# Nanobody variants against deoxyribose-phosphate aldolase

The target was deoxyribose-phosphate aldolase from Gammaproteobacteria.

Target sequence: MTDLKASSLRALKLMDLTTLNDDDTDEKVIALCHQAKTPVGNTAAICIYPRFIPIARKTLKEQGTPEIRIATVTNFPHGNDDIDIALAETRAAIAYGADEVDVVFPYRALMAGNEQVGFDLVKACKEACAAAKRTAESDY

Starting nanobody, numbered sequentially along the chain: QVQLVESGGGLVRTGGSLRLSCAASGSDSSIFFAKWYRQAPGLQREWIATIIFDDLSKYASSVEGRFTGSRENEETVYLYLNNLEPEDTAVYYCEVVARRTLERYWGQGTQVTVSS

Predicted structure:
């Protein structure tokens, strides 16, 4: 009994709940925050568009789960290769209070033979997150 | 640290097929993308494929239509070599970019020999 519950809680705390739809609303994000609090324990994080970070942070605080991390995406979903824009989006996500930023790698530039712009873009975004003591990851 | 092992090479007749495997293991073994190269005796190493996903891949013109890359999972990438010709004889190398660090790793190479 205790070993099974402990294993389930550990797995649950590693799961992220995600909503990244064009038609996302404050209500959907609030519902996602409520889902992250379960009778058997909380999820480790939620993943949402940057514009919803303030309402998500407020909801997590009000429901007594301020430790649940807020992850977001930048350069998403198209993976454009404009470093200045991706960096600006990432800095904005940090300023809104994201705990983790998933930066989309410029995969179209990679396929066109320019992988270096992708490494430079992700490096710039990772450095901005590190300076603000946030977690950064690359994705595609 | 990531260790990268290529396998699946061997001797095959003209027109035959092989499946090369590139498997990563270690602390950051999730593959972001992989590239395949080959080096025939006396020639420079040649890029032949870049594999992100099964449907997001690019091939050199010399192998396009005959070679196909795919992902088994986050740690393993395949290269299917079809309609092999003697000119495809080479040591085949996999380069992997690790997901979290974006560092590059190379395999030891696997020999492909195509006989007439």
């Amino acid at each position: 009994m205790t070993d099974l519950k402990a294993s389930s809680l550990r797995a649950l705390k590693l799961m992220d709940l995600t909503t990244l739809n064009d038609d996302d609303t404050d209500e959907k994000v609030i519902a996602l925050c409520h889902q992250a609090k379960t009778p058997v324990g909380n999820t480790a994080a939620i993943c949402i568009y940057p514009r919803f970070i303030p309402i998500a942070r407020k909801t997590l605080k009000e429901q007594g789960t301020p430790e649940i991390r807020i992850a977001t995406v930048t350069n998403f979903p198209h993976g454009n290769d404009d470093i200045d824009i991706a960096l600006a989006e990432t800095r904005a996500a940090i300023a809104y209070g994201a705990d983790e930023v998933d930066v989309v790698f410029p995969y179209r530039a990679l396929m066109a033979g320019n992988e270096q712009v992708g490494f430079d873009l992700v490096k710039a975004c990772k450095e901005a997150c590190a300076a603000a003591k946030r977690t950064a990851e690359s994705d595609y | 640290q990531v260790q990268l092992v290529e396998s699946g090479g061997g001797l095959v007749r003209t027109g035959g097929s092989l499946r090369l495997s590139c498997a990563a293991s270690g602390s950051d073994s999730s593959i972001f993308f992989a590239k395949w190269y080959r080096q025939a005796p006396g020639l420079q190493r040649e890029w032949i494929a870049t594999i992100i996903f099964d449907d997001l891949s690019k091939y050199a013109s010399s192998v396009e239509g005959r070679f196909t890359g795919s992902r088994e999972n986050e740690e393993t990438v395949y290269l299917y070599l079809n309609n092999l010709e003697p000119e495809d004889t080479a040591v085949y190398y996999c380069e992997v970019v690790a997901r979290r660090t974006l560092e590059r790793y190379w395999g030891q190479g696997t020999q492909v020999t195509v006989s007439s």

All structures were modelled, and the effects on binding were predicted from those models rather than measured.

## CDR1 and its neighbouring loops

The first variant made the swap F33Y in CDR1, where the binder's Phe33 rested on target Leu110. The predicted effect was positive, and this became the parent sequence. Tyr33 lay against target Phe105, Leu110 and Glu115 and hydrogen-bonded to Glu115. The ring's wider coverage of this patch probably helped.

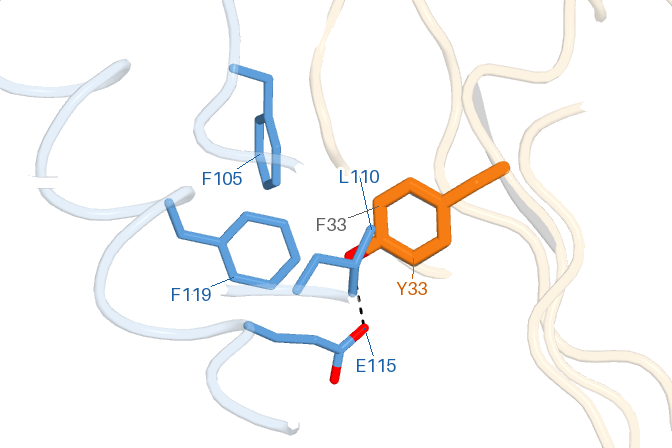
F33Y near target Phe105, Leu110, Glu115 and Phe119, with the old binder laid onto the new pose (old side chain gray, new one orange, target residues blue). Throughout, dashed lines are the polar contacts of just the one model drawn; only those that persist from model to model count as bonds in the text.

Next came Y33W, K35S, R100I and R104L together. Besides the contacts of Tyr33, these involved the binder's Lys35 salt bridge to target Glu115, Arg100 hydrogen bond to the backbone of target Lys126, and Arg104 packing on target Phe119. Computed binding went down sharply. No reliable pose emerged, and although losing both polar partners of Glu115 may have mattered, no one swap could be blamed.

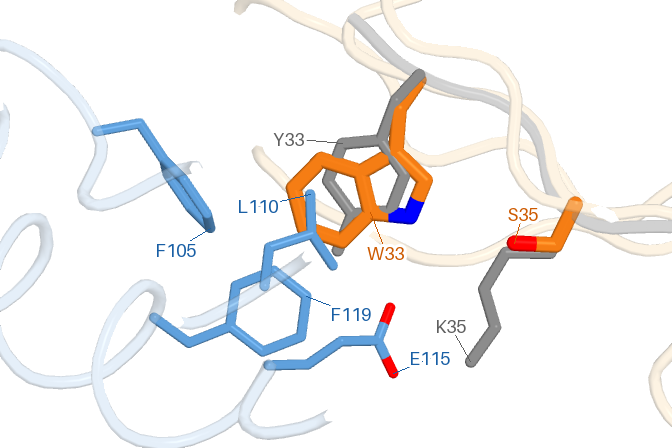
Y33W and K35S laid onto the earlier pose, near target Phe105, Leu110, Glu115 and Phe119.

Another variant combined Y33H, F53P, R99F and R104N. The binder's Tyr33 and Arg104 sat as before, Phe53 touched target Arg10, and Arg99 hydrogen-bonded to the backbone of target Ala11 while lying near the like-charged Lys13. The set was expected to reduce affinity greatly. The binder could not be placed with confidence, perhaps because all three loops were disturbed at once.

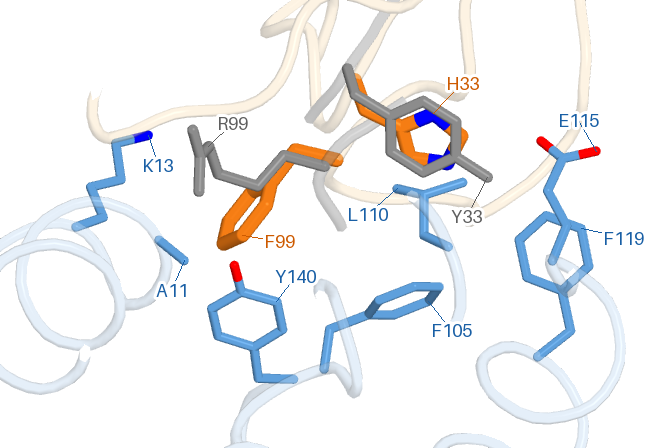
R99F and Y33H laid onto the earlier pose, near target Ala11, Lys13, Phe105, Leu110, Glu115, Phe119 and Tyr140.

F32L replaced a CDR1 ring that leaned on target Phe105. This swap was expected to enhance affinity and was carried forward. Leu32 kept that contact and also reached target Tyr140, while the binder's Asp55 gained packing and a hydrogen bond with target Thr2. A smaller, flexible hydrophobic side chain may have fitted more easily beside Phe105.

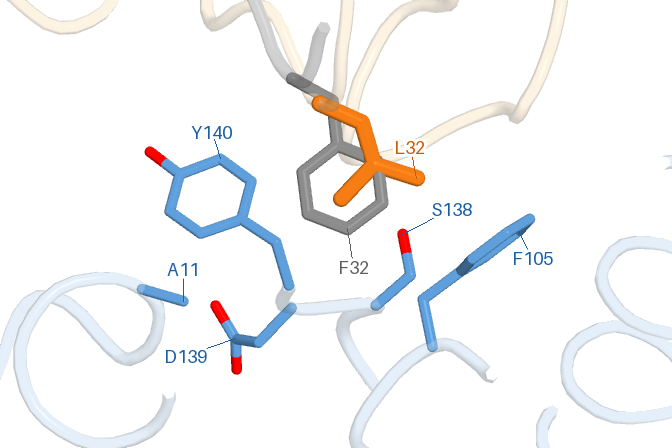
F32L near target Ala11, Phe105, Ser138, Asp139 and Tyr140.

## CDR2 and the target's helical surface

F53N, D54P, L56I and S57A then changed CDR2. The binder's Phe53 had been lying against target Ser7, Ala11 and Tyr140, and Leu56 against target Tyr107. Asp54 had no consistent partner, and Ser57 only grazed target Met111. Computed binding went up, and all four swaps entered the parent sequence. Asn53 and Pro54 made no lasting contact, and Ala57 remained marginal. Ile56, however, spanned target Tyr107 and Met111, and the binder's Thr50 settled onto target Leu110 and Met111. Fuller burial of this hydrophobic surface was a plausible reason, though the swaps were not separated.

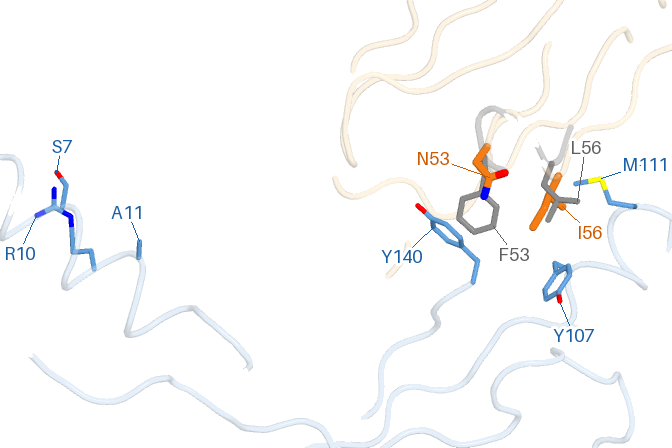
L56I and F53N near target Ser7, Arg10, Ala11, Tyr107, Met111 and Tyr140.

The following variant carried Y33I, I52Y, I56L and R104N. In the parent sequence, Ile52 covered target Tyr107, Leu110 and Met111 alongside Ile56, Tyr33 held its usual patch, and Arg104 paired with target Glu115 while resting on Phe119. The predicted effect was strongly negative. The modelling gave no trustworthy pose; reshaping three hydrophobic contacts while removing a salt bridge was probably too disruptive.

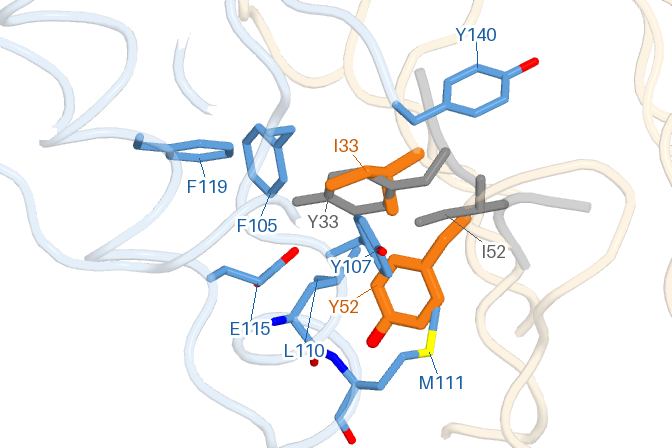
I52Y and Y33I laid onto the earlier pose, near target Phe105, Tyr107, Leu110, Met111, Glu115, Phe119 and Tyr140.

K35N, T50Y, N53V and R104K were tried together. The binder's Lys35 and Arg104 both formed salt bridges with target Glu115, Thr50 touched target Leu110 and Met111, and Asn53 had no regular partner. This combination was expected to hurt considerably. Lys104 preserved the arginine's contacts, but Asn35 lost Glu115, Tyr50 kept only Met111, and Val53 found no partner. The binder's Lys58 also stopped packing on Met111. The missing salt bridge and thinner packing were the likeliest causes.

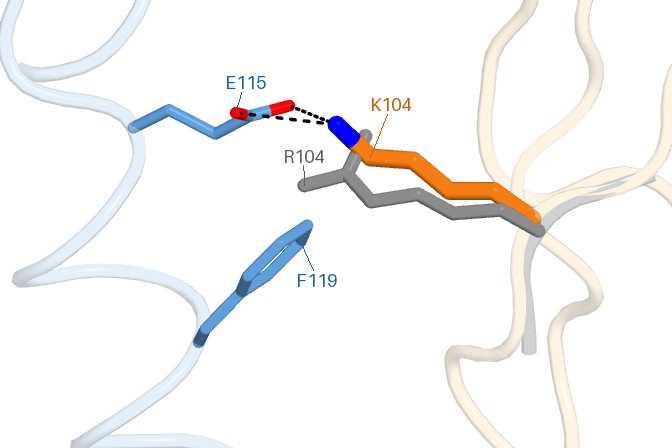
R104K near target Glu115 and Phe119, with the old binder laid onto the new pose.

## Individual side chains across the loops

Y33S changed only the binder tyrosine that sat against target Phe105, Leu110 and Glu115. Computed binding fell steeply, and no dependable pose was found. Serine has a hydroxyl but no ring, which suggested that this site needed bulk to cover its hydrophobic surface.

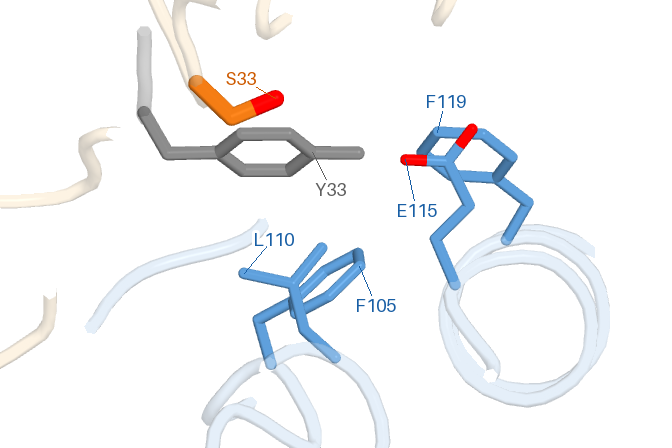
Y33S near target Phe105, Leu110, Glu115 and Phe119.

L32F restored the binder's original residue where Leu32 now touched only target Phe105. The predicted effect was negative. Phe32 contacted target Phe105, Ser138 and Asp139, so touching more residues was no advantage. The rigid ring may have sat poorly against those polar neighbours.

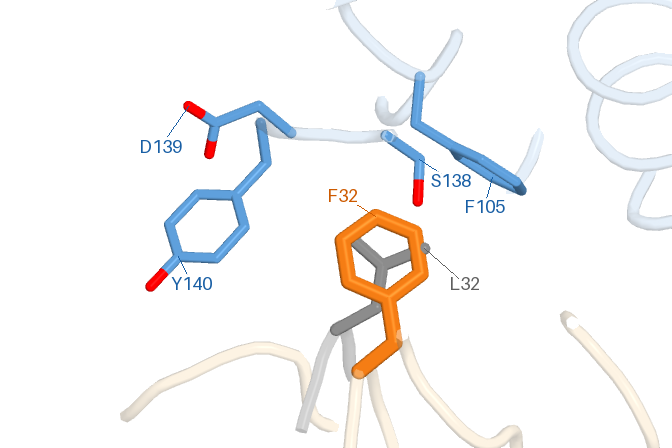
L32F near target Phe105, Ser138, Asp139 and Tyr140.

I56T altered the binder residue bridging target Tyr107 and Met111. It was expected to reduce affinity. Thr56 held on to Met111 alone, presumably because it was too short and polar to cover the aromatic ring as well.

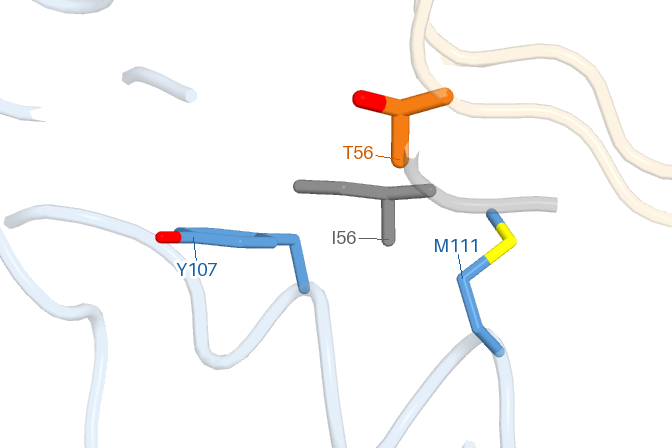
I56T near target Tyr107 and Met111.

R99G removed a CDR3 side chain that by then had no stable contact with the target. Computed binding went down. Gly99 made no contact either, but the pose shifted and the binder's Leu102 picked up target Phe105. The contacts did not explain the loss; glycine may have loosened the loop.

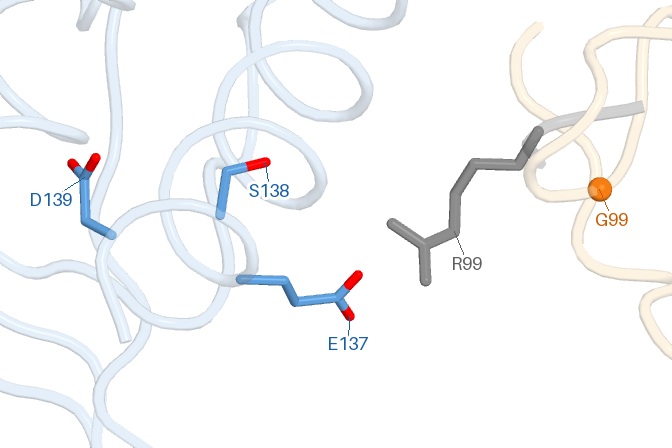
R99G near target Glu137, Ser138 and Asp139.

## The patch around target Glu115

Y33R put a positive charge where the binder's Tyr33 hydrogen-bonded to target Glu115 and packed on it, Phe105 and Leu110. The swap was expected to hurt badly. Arg33 formed a salt bridge with Glu115 and still touched Leu110, but gave up Phe105, and the binder's Thr50 lost Leu110. Charge pairing apparently could not replace the ring's packing.

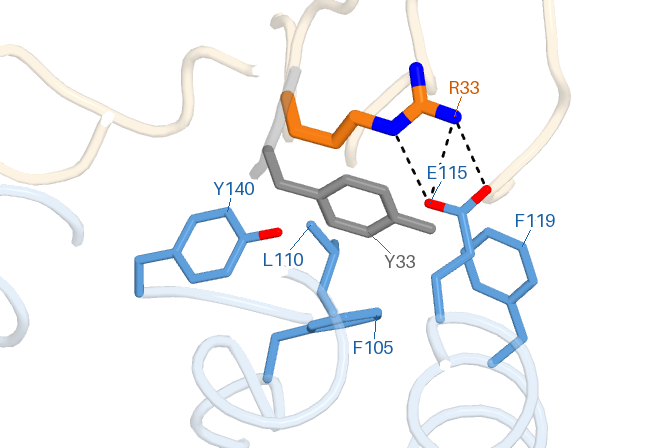
Y33R near target Phe105, Leu110, Glu115, Phe119 and Tyr140.

Y33F removed just the hydroxyl through which the same tyrosine bonded to target Glu115. Computed binding was essentially unchanged, and the parent sequence kept Tyr33. Phe33 now covered target Phe105, Leu110, Glu115 and Phe119, far more than in the starting design. With the ring seated this way, the hydrogen bond seemed dispensable.

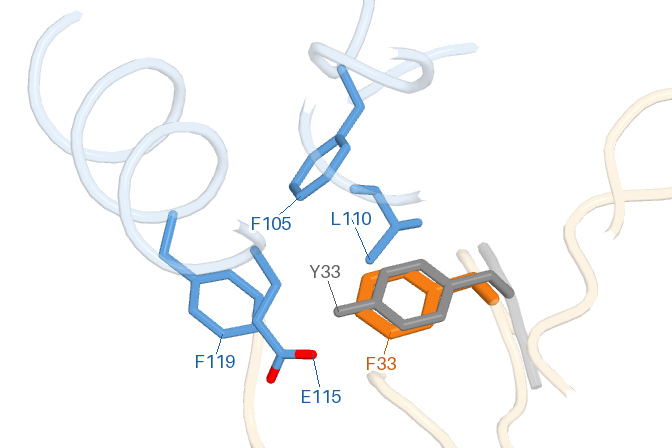
Y33F near target Phe105, Leu110, Glu115 and Phe119.

Y33W returned alongside I52L, A57Q and R100N. Beyond the Tyr33 patch, the binder's Ile52 lay on target Tyr107, Leu110 and Met111, Ala57 brushed Met111, and Arg100 bonded to the backbone of target Lys126. The predicted effect was negative. Trp33 kept the tyrosine's packing and added Phe119, though without the hydrogen bond, while Gln57 and Asn100 behaved like their predecessors. Leu52 kept Tyr107 but traded Leu110 and Met111 for target Tyr140, making it a suspect, though an unproven one.

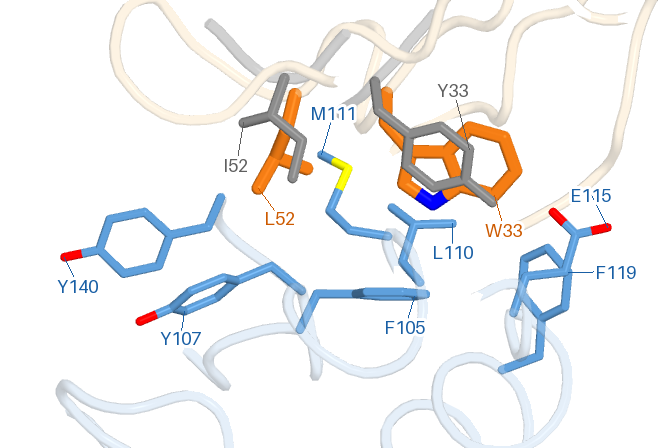
Y33W and I52L near target Phe105, Tyr107, Leu110, Met111, Glu115, Phe119 and Tyr140.

## CDR3 and target Phe119

L102E introduced an acid where the binder's Leu102 rested on target Phe119 and Val122. Affinity was expected to drop. Glu102 retained both contacts and added a salt bridge to target Lys126 and a hydrogen bond to target Ser138. These probably did not repay the cost of stripping water from a charge beside hydrophobic residues.

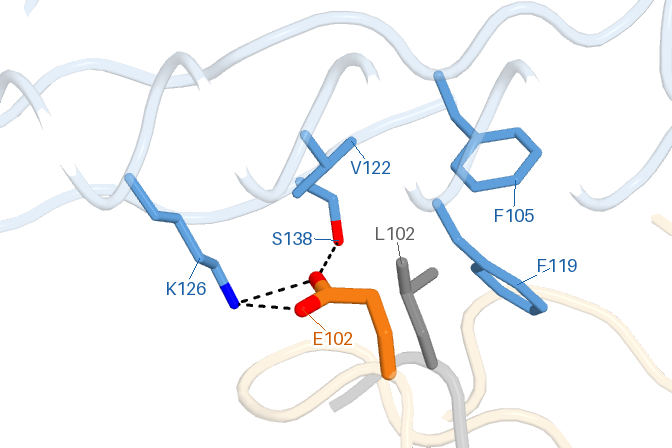
L102E near target Phe105, Phe119, Val122, Lys126 and Ser138.

## What the target wants from a binder

The best design carried F32L, F33Y, F53N, D54P, L56I and S57A. Its computed binding was far above that of the starting nanobody, with moderate confidence in the modelled interface.

Its sequence: QVQLVESGGGLVRTGGSLRLSCAASGSDSSILYAKWYRQAPGLQREWIATIINPDIAKYASSVEGRFTGSRENEETVYLYLNNLEPEDTAVYYCEVVARRTLERYWGQGTQVTVSS

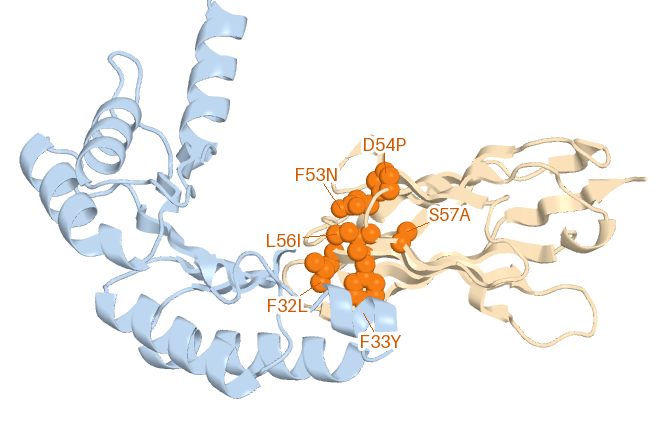
The whole final complex, with the target pale blue, the binder pale orange and the side chains that differ from the start as orange spheres.

The predictions favored hydrophobic coverage of the target's Phe105 loop and the adjoining helices. At binder position 33 they favored an aromatic ring over target Phe105 and Leu110, with tyrosine and phenylalanine about equal in the later design, and at position 32 leucine over phenylalanine. Target Tyr107, Leu110 and Met111 were best served by the binder's Thr50, Ile52 and Ile56, with Lys58 bonding to the Met111 backbone. Target Phe119 took the binder's Val97 and Leu102, the latter also covering Val122.

The favored design also paired the binder's Lys35 and Arg104 with target Glu115, and bonded Arg100 to the Lys126 backbone, although none of these three was changed alone. The predictions argued against serine or arginine at binder position 33, threonine at 56, glycine at 99 and glutamate at 102. On this surface, a new salt bridge was not expected to make up for replacing a well-seated hydrophobic side chain.